The target was proline dipeptidase from Mycoplasma, possibly a single domain of it, with the sequence: MYEIGRINYMFIHEIKKSKFIAHSFEVHSKIEVEEKLNEIRRQYSDASHICYAYLVNNGSEMAGMSDDGEPSGTAGKPIFNIIRLKKKENILVVVVRYFGGKRLGAGGLIRAYVNASKEVI

The starting design was a 63-residue minibinder: MNDFDFDLSEEELHSLLTDEQIESIRALVKDGSDEAMDEAYDIPLNAGIDTYMALVIIFYLMQ

Folding the sequences together gives this model.
């Protein structure tokens, strides 16, 4: 067993009774991205949403993102935009949400995912 | 330290949003409550600005 270039930051943010838990990982391939996502899915199997974005550059760029049932464009894209604004690469950012019973509008959701993501990059 | 690197000028800002929209965002950011900040994010999105540029605008006006 080994760890190579691994960064595992965690940040917890609560807003309007929802809890947002952010993790970041150093990743160098799509295989590593999928391994970390599976780990998160096992750890947070009861979460309302597990949203993410990644950017990998290993000679060519690969990117991906997911809203995981949040309204389209409110989670994955905001996470990816923070990765871009901070000029980072070879990173996966995952934001886990536990719904707290109070709805957020589109701007509120985008802000929540942005605020969680920027703390772990 | 937050290390955001973006290039937005006052001229570009005024090309993307009306003076009224900009002043509304400035006032909401000054308020700073969760409700105000959520509304501040909505303004550029409702104006049809893509999410990347919306973030750039908001971060510029938070400075």
């Amino acid at each position: 067993m080994y760890e190579i270039g691994r960064i595992n930051y965690m940040f917890i943010h609560e807003i309007k009774k929802s809890k947002f838990i952010a993790h970041s990982f150093e990743v160098h391939s799509k295989i590593e991205v999928e391994e970390k996502l599976n780990e998160i899915r096992r750890q947070y199997s009861d979460a309302s949403h597990i949203c993410y974005a990644y950017l990998v550059n290993n000679g060519s760029e690969m990117a991906g993102m997911s809203d995981d049932g949040e309204p389209s464009g409110t989670a994955g894209k905001p996470i990816f935009n923070i990765i871009r604004l901070k000029k980072k690469e070879n990173i996966l950012v995952v934001v886990v949400r536990y719904f707290g019973g109070k709805r957020l509008g589109a701007g509120g959701l985008i802000r929540a995912y942005v605020n969680a993501s920027k703390e772990v990059i | 330290m937050n290390d955001f690197d973006f290039d937005l000028s006052e001229e570009e800002l005024h090309s993307l949003l009306t003076d009224e929209q900009i002043e509304s965002i400035r006032a909401l950011v000054k308020d700073g409550s969760d409700e105000a900040m959520d509304e501040a994010y909505d303004i550029p999105l409702n104006a049809g600005i893509d999410t990347y540029m919306a973030l750039v605008i908001i971060f510029y006006l938070m400075q």

The site combined a hydrophobic patch on the target's helices (Ile82, Leu85, Ile110 and Val114) with a basic region where Lys16 and Arg111 lay near Gly107 and Gly108. Binder helix 3 ran past the basic region and Ile110, helix 4 covered the rest of the patch, and the N-terminal loop reached target Leu85, Lys86, Lys87 and Lys118.

All structures and effects on binding were computed, and none was tested experimentally. Each binder mutant was compared with the working design, the best sequence up to that point.

## Mutant 1: Asp38 to Leu

Changing Asp38 to Leu in helix 3 was predicted to impair binding. The aspartate had formed salt bridges with target Lys16 and Arg111 and rested against Gly108. The mutant could not be placed reliably, plausibly because leucine offered these basic residues no opposing charge.

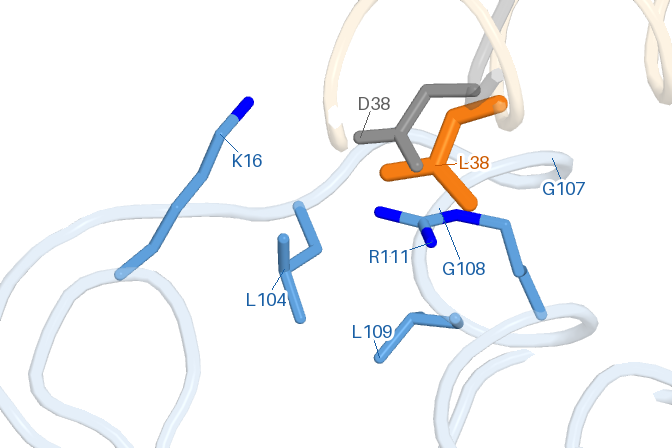
Asp38 to Leu is overlaid on the earlier pose, with the old side chain gray, the new one orange and target residues, including Lys16 and Arg111, blue. Here and below, any dashes link polar atoms that lie close in one sampled model; the discussion ignores those that don't recur across predictions.

## Mutant 2: Tyr52 to Phe and Val56 to Trp

Together, Tyr52 to Phe and Val56 to Trp in helix 4 gave a predicted loss. Tyr52 had lain against target Asn81, Arg84 and Leu85, while Val56 only grazed Leu85. No dependable binding mode emerged, and either the missing hydroxyl or the added bulk could have been responsible.

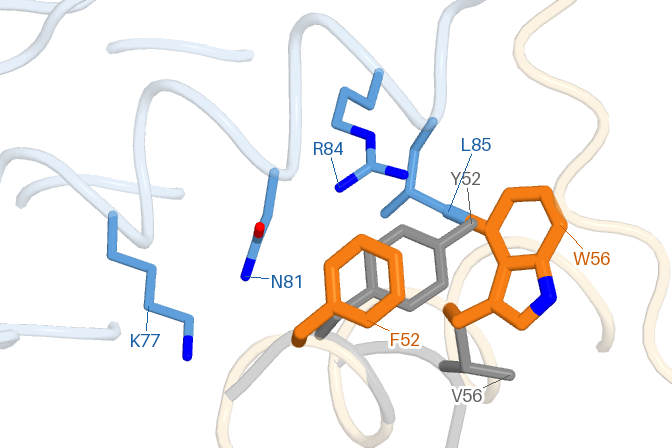
Tyr52 to Phe and Val56 to Trp are shown with target Asn81, Arg84 and Leu85.

## Mutant 3: Asp38 to Trp and Thr51 to Leu

With Asp38 to Trp and Thr51 to Leu, predicted binding was weaker. The first edit removed the charge that had paired with target Lys16 and Arg111. The second enlarged a helix 4 residue in light contact with target Gly73, Lys77, Asn81 and Ile110. The new contacts were uncertain, and the two effects could not be separated.

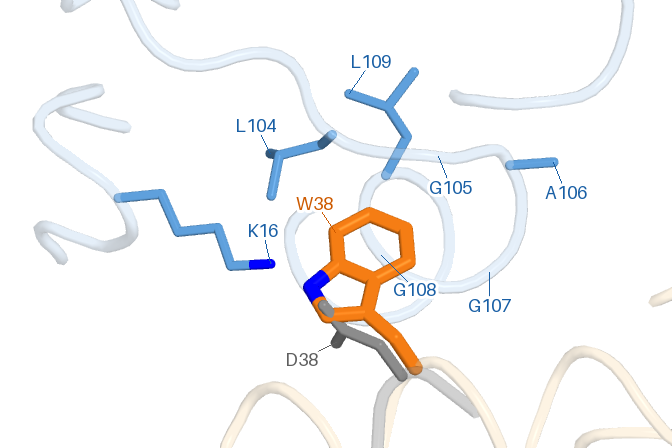
Asp38 to Trp is overlaid on the earlier pose near target Lys16, Leu104 and Gly108.

## Mutant 4: Tyr41 to His

Tyr41 to His in helix 3 was predicted to destabilize the complex. The tyrosine had covered target Gly107, Ile110 and Arg111. A smaller, more polar ring probably filled this surface less well, although the mutant's position was unresolved.

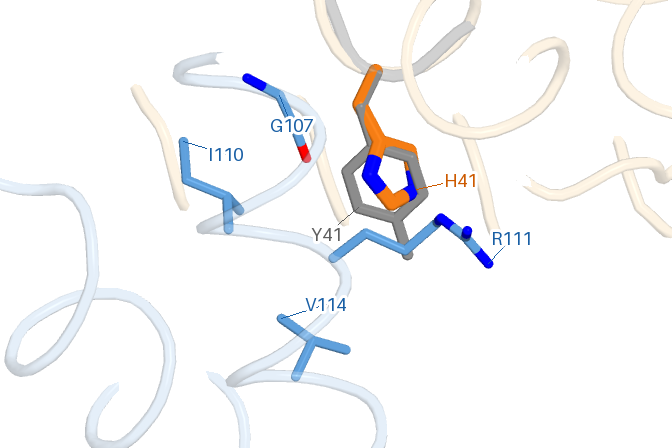
Tyr41 to His is superimposed on the earlier pose beside target Gly107, Ile110 and Arg111.

## Mutant 5: Phe59 to Leu

The helix 4 edit Phe59 to Leu weakened predicted binding. Phenylalanine had packed against target Ile82, Leu85 and Val114, whereas the mutant had no well-defined placement. Since leucine is also nonpolar, the ring's reach and shape may have mattered.

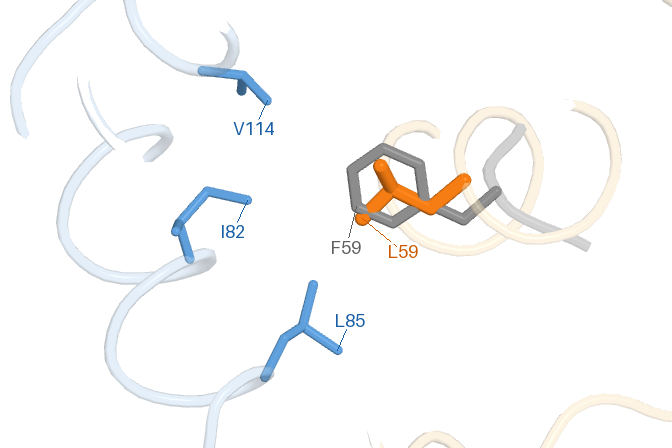
Phe59 to Leu is shown with target Ile82, Leu85 and Val114.

## Mutant 6: Asp34 to Lys and Tyr52 to Asn

Combining Asp34 to Lys with Tyr52 to Asn was predicted to impair binding. Asp34, in helix 3, had engaged target Arg111 through a salt bridge and a backbone hydrogen bond. Charge repulsion there, or loss of the Tyr52 ring from target Asn81, Arg84 and Leu85, could explain the result, but the model was too uncertain to show either.

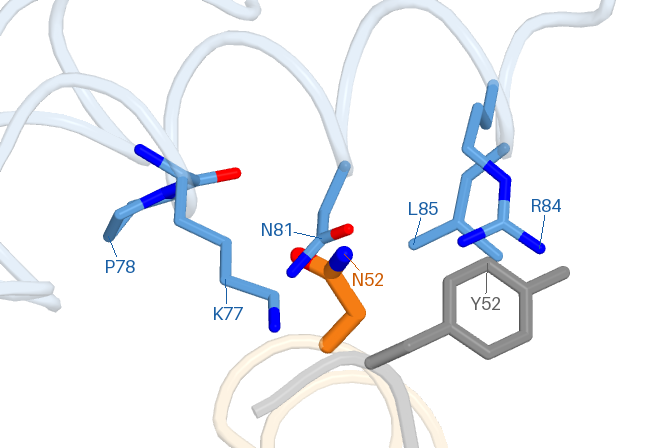
Tyr52 to Asn is overlaid on the earlier pose near target Asn81, Arg84 and Leu85.

## Mutant 7: Asp38 to Tyr

Asp38 to Tyr produced a predicted loss. The mutant's contacts could not be assigned, but a neutral hydroxyl on a bulky ring was presumably a poor substitute for the carboxylate beside target Lys16 and Arg111.

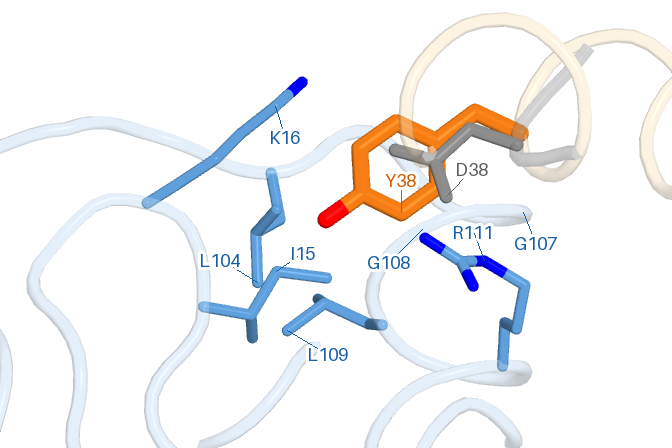
Asp38 to Tyr is superimposed on the earlier pose among target Ile15, Lys16 and Arg111.

## Mutant 8: Leu45 to Lys

Leu45 to Lys in helix 3 was predicted to destabilize the complex. Leucine had contacted target Ile110, and the mutant lacked a reliable pose. A charged side chain probably suited this nonpolar neighbor poorly.

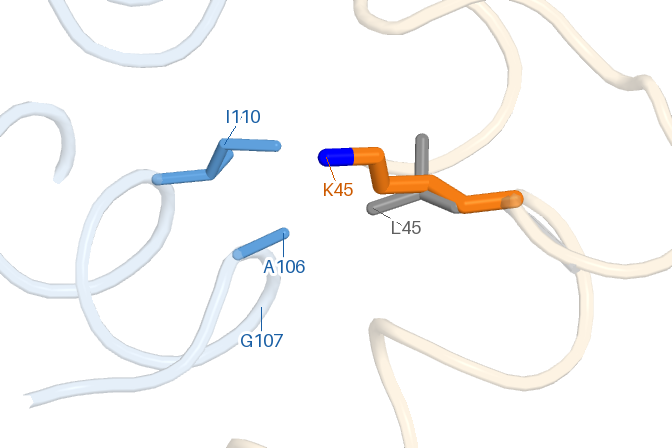
Leu45 to Lys is overlaid on the earlier pose beside target Ala106, Gly107 and Ile110.

## Mutant 9: Met1 to Asn

Met1 to Asn, in the N-terminal loop, gave a large predicted gain. Neither residue made a persistent contact with the target, so the contacts did not explain the result. This mutant replaced the starting sequence as the working design.

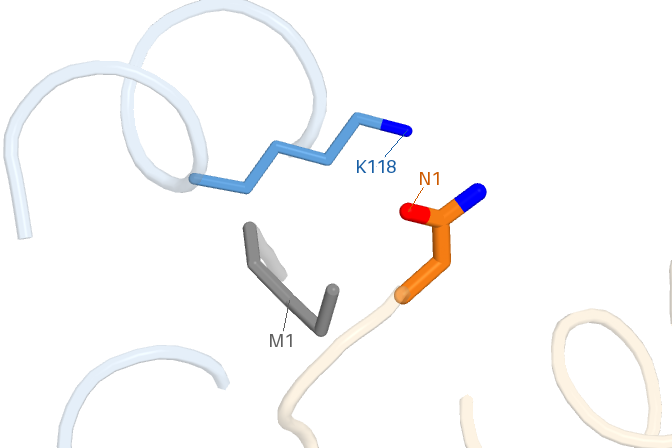
Met1 to Asn is shown with target Lys118, with the old binder overlaid on the new pose.

## Mutant 10: Asp34 to Ser

After Asp34 to Ser, predicted binding was much weaker. Serine could not keep the salt bridge to target Arg111, and the binder's placement became uncertain. This single edit suggested that the position needed a negative charge beyond simple polarity.

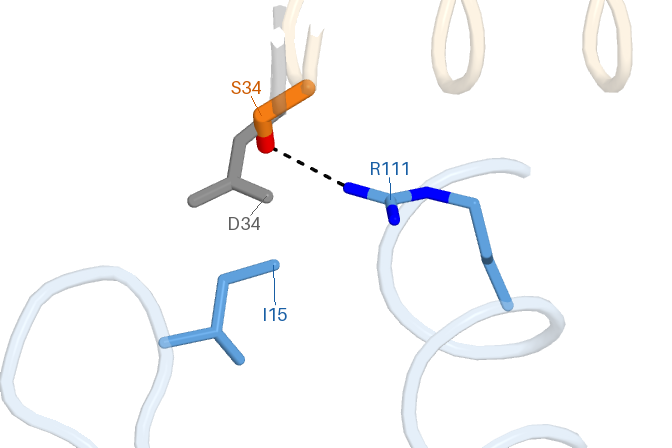
Asp34 to Ser is shown beside target Ile15 and Arg111.

## Mutant 11: Leu55 to Glu

Leu55 to Glu in helix 4 was predicted to impair binding severely. Leucine had sat against target Leu85 and Val114. No convincing complex was obtained with glutamate, consistent with the cost of burying a charge in a hydrophobic patch.

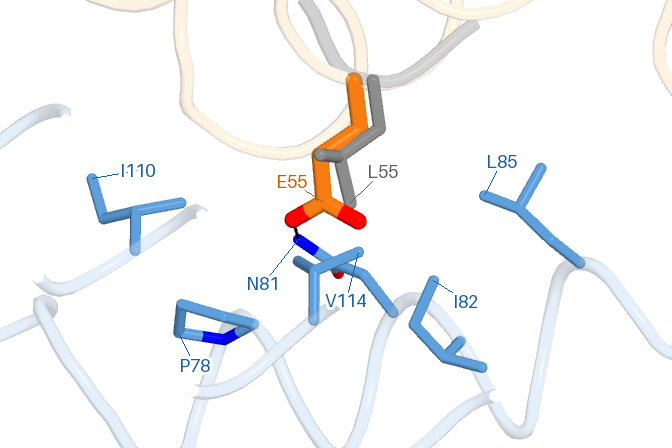
Leu55 to Glu is shown among target Ile82, Leu85, Ile110 and Val114.

## Mutant 12: Asp38 to Ser

Asp38 to Ser caused a large predicted loss. In the working design, the aspartate touched target Gly108 and paired with Arg111, while the mutant's contacts were unresolved. Because a small polar residue was unfavorable along with the larger ones, lost charge was the likeliest common cause.

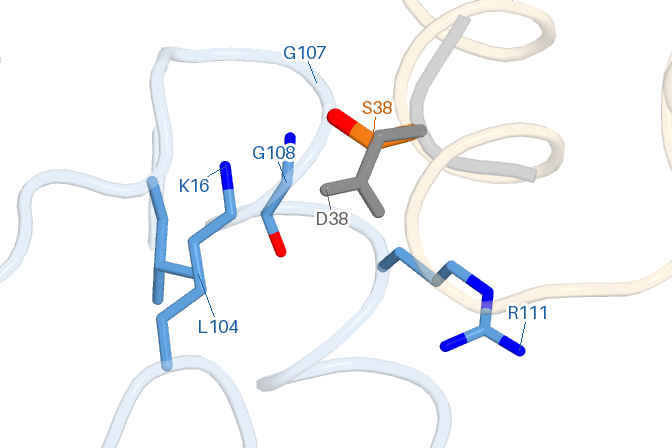
Asp38 to Ser is shown with target Lys16, Gly108 and Arg111.

## Mutant 13: Leu45 to Trp

Leu45 to Trp was predicted to stabilize the complex substantially. Leucine had reached only target Ile110, whereas tryptophan also covered Gly73, Thr74 and Ala106. Elsewhere, target Asn81 gained a hydrogen bond with binder Thr51 and packing from binder Leu55. The broad, largely nonpolar indole probably filled space that leucine had left open. The edit was carried forward.

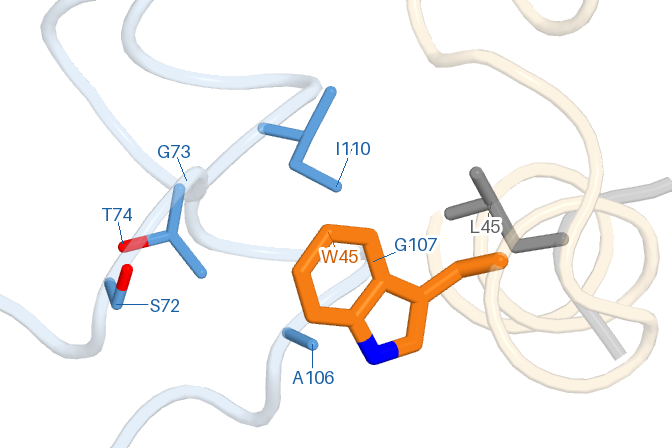
Leu45 to Trp is shown with target Gly73, Thr74, Ala106 and Ile110.

## Mutant 14: Asp38 to Leu

Asp38 to Leu, now in the design carrying Asn1 and Trp45, made predicted binding much weaker. It removed the carboxylate that lay by target Gly108 and paired with Arg111, and left no trustworthy pose. The added packing at binder position 45 apparently could not replace that charge pair.

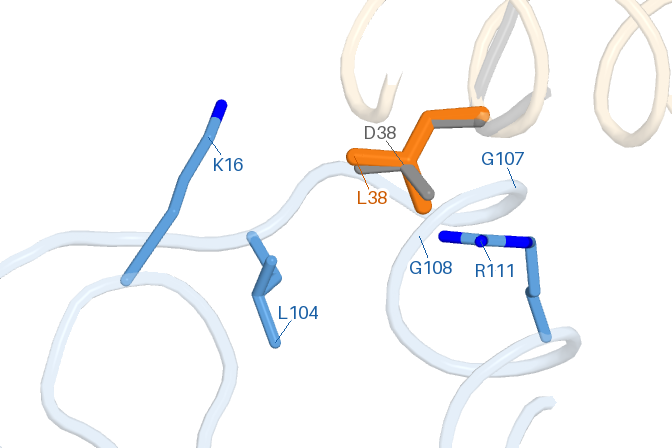
Asp38 to Leu is overlaid on the earlier pose near target Lys16, Gly108 and Arg111.

## Mutant 15: Glu35 to Asp and Ala54 to Leu

Glu35 to Asp in helix 3 and Ala54 to Leu in helix 4 were together predicted to improve binding. Neither original residue had consistently touched the target. Asp35 now formed a salt bridge with target Lys16, and Leu54 packed against target Ile110.

Binder Asp5 also gained a salt bridge to target Lys87, and binder Asp34 and Thr51 met target Ile15 and Pro78, respectively. The Thr51 hydrogen bond to target Asn81 was lost, as was contact between binder Phe6 and target Leu85. Charge pairing, hydrophobic packing or both may have produced the gain, and both edits entered the working design.

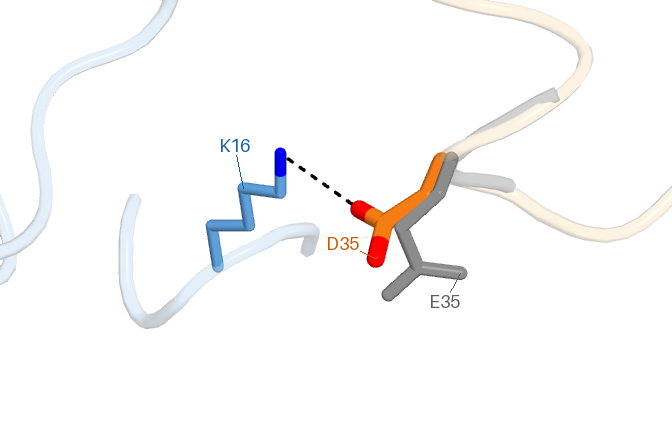
Glu35 to Asp is shown with target Lys16.

## Mutant 16: Asp38 to Trp

On its own, Asp38 to Trp was predicted to destabilize the complex markedly. Tryptophan lay against target Ile15, Lys16, Leu104 and Gly108, but the salt bridges to Lys16 and Arg111 were gone. Broader packing seemed unable to compensate for the missing charge.

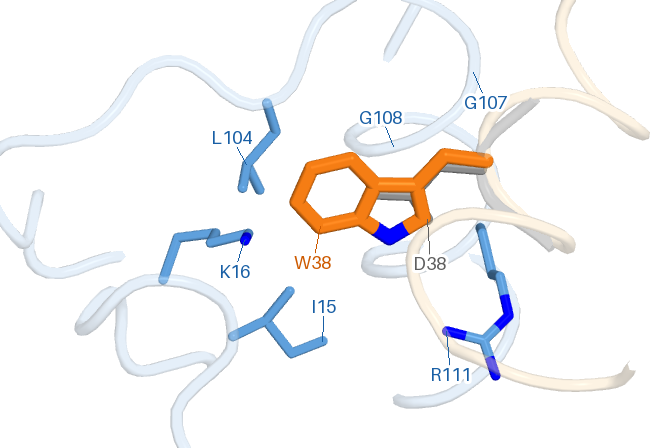
Asp38 to Trp is shown among target Ile15, Lys16, Leu104 and Arg111.

## Mutant 17: Asp5 to Glu

The loop edit Asp5 to Glu left predicted binding essentially unchanged. Glutamate kept the backbone-to-backbone hydrogen bond with target Leu85 and the packing against Lys87, but lost the Lys87 salt bridge, which therefore appeared to contribute little. The working design retained Asp5.

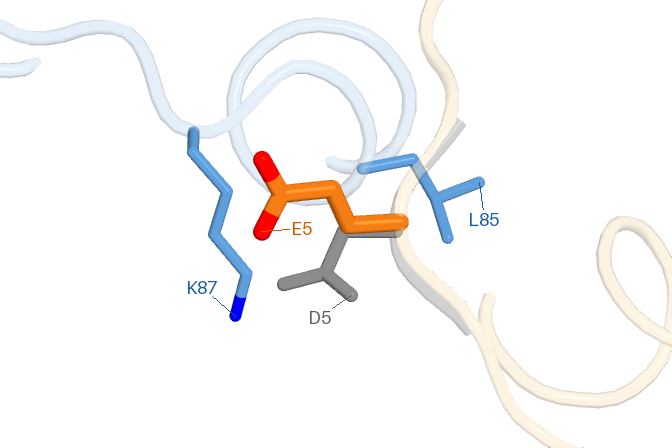
Asp5 to Glu is shown beside target Leu85 and Lys87.

## Mutant 18: Asn1 to Asp and Asp5 to Met

Pairing Asn1 to Asp with Asp5 to Met gave no appreciable predicted change. Asn1 had only brushed target Lys86, and Asp1 made no lasting contact. Met5, like glutamate, preserved the main-chain hydrogen bond to target Leu85 and the packing against Lys87 without a salt bridge. Neither edit was kept.

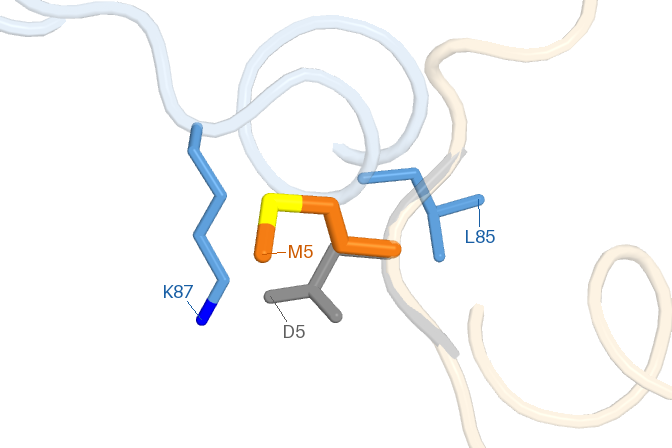
Asp5 to Met is shown beside target Leu85 and Lys87.

## Final design and target preferences

The best design was mutant 15, which carried Met1 to Asn, Glu35 to Asp, Leu45 to Trp and Ala54 to Leu. Its predicted binding was much stronger than that of the starting design, and its interface was modeled with confidence.

Its sequence was: NNDFDFDLSEEELHSLLTDEQIESIRALVKDGSDDAMDEAYDIPWNAGIDTYMLLVIIFYLMQ

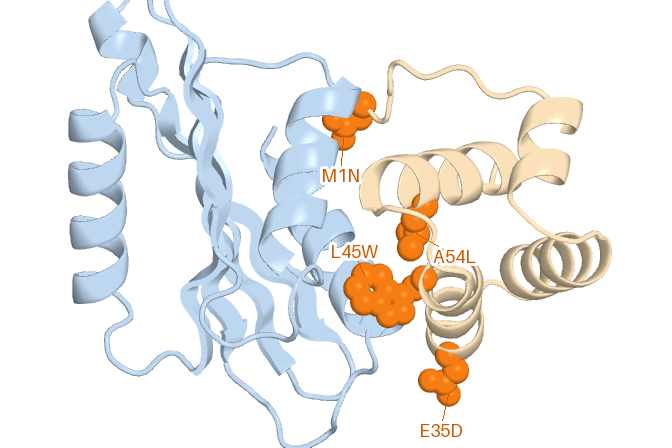
The final complex is shown with the target pale blue, the binder pale orange and the side chains that differ from the start as orange spheres.

The predictions favored acidic binder residues facing target Lys16 and Arg111, above all Asp34 and Asp38. They also favored large aromatic or aliphatic side chains over the hydrophobic patch, with binder Tyr41 and Trp45 around target Ile110, and binder Leu55 and Phe59 on target Ile82, Leu85 and Val114. Support for binder Asp35, Leu54 and Tyr52 came only from paired edits. In the binder's loop, position 5 bonded through its backbone and tolerated both replacements, while the advantage of Asn over Met at position 1 remained unexplained.

The changes to avoid, according to the predictions, were removing the negative charge at binder position 34 or 38, introducing a charge at 45 or 55, and replacing the ring at 41 or 59 with a smaller side chain.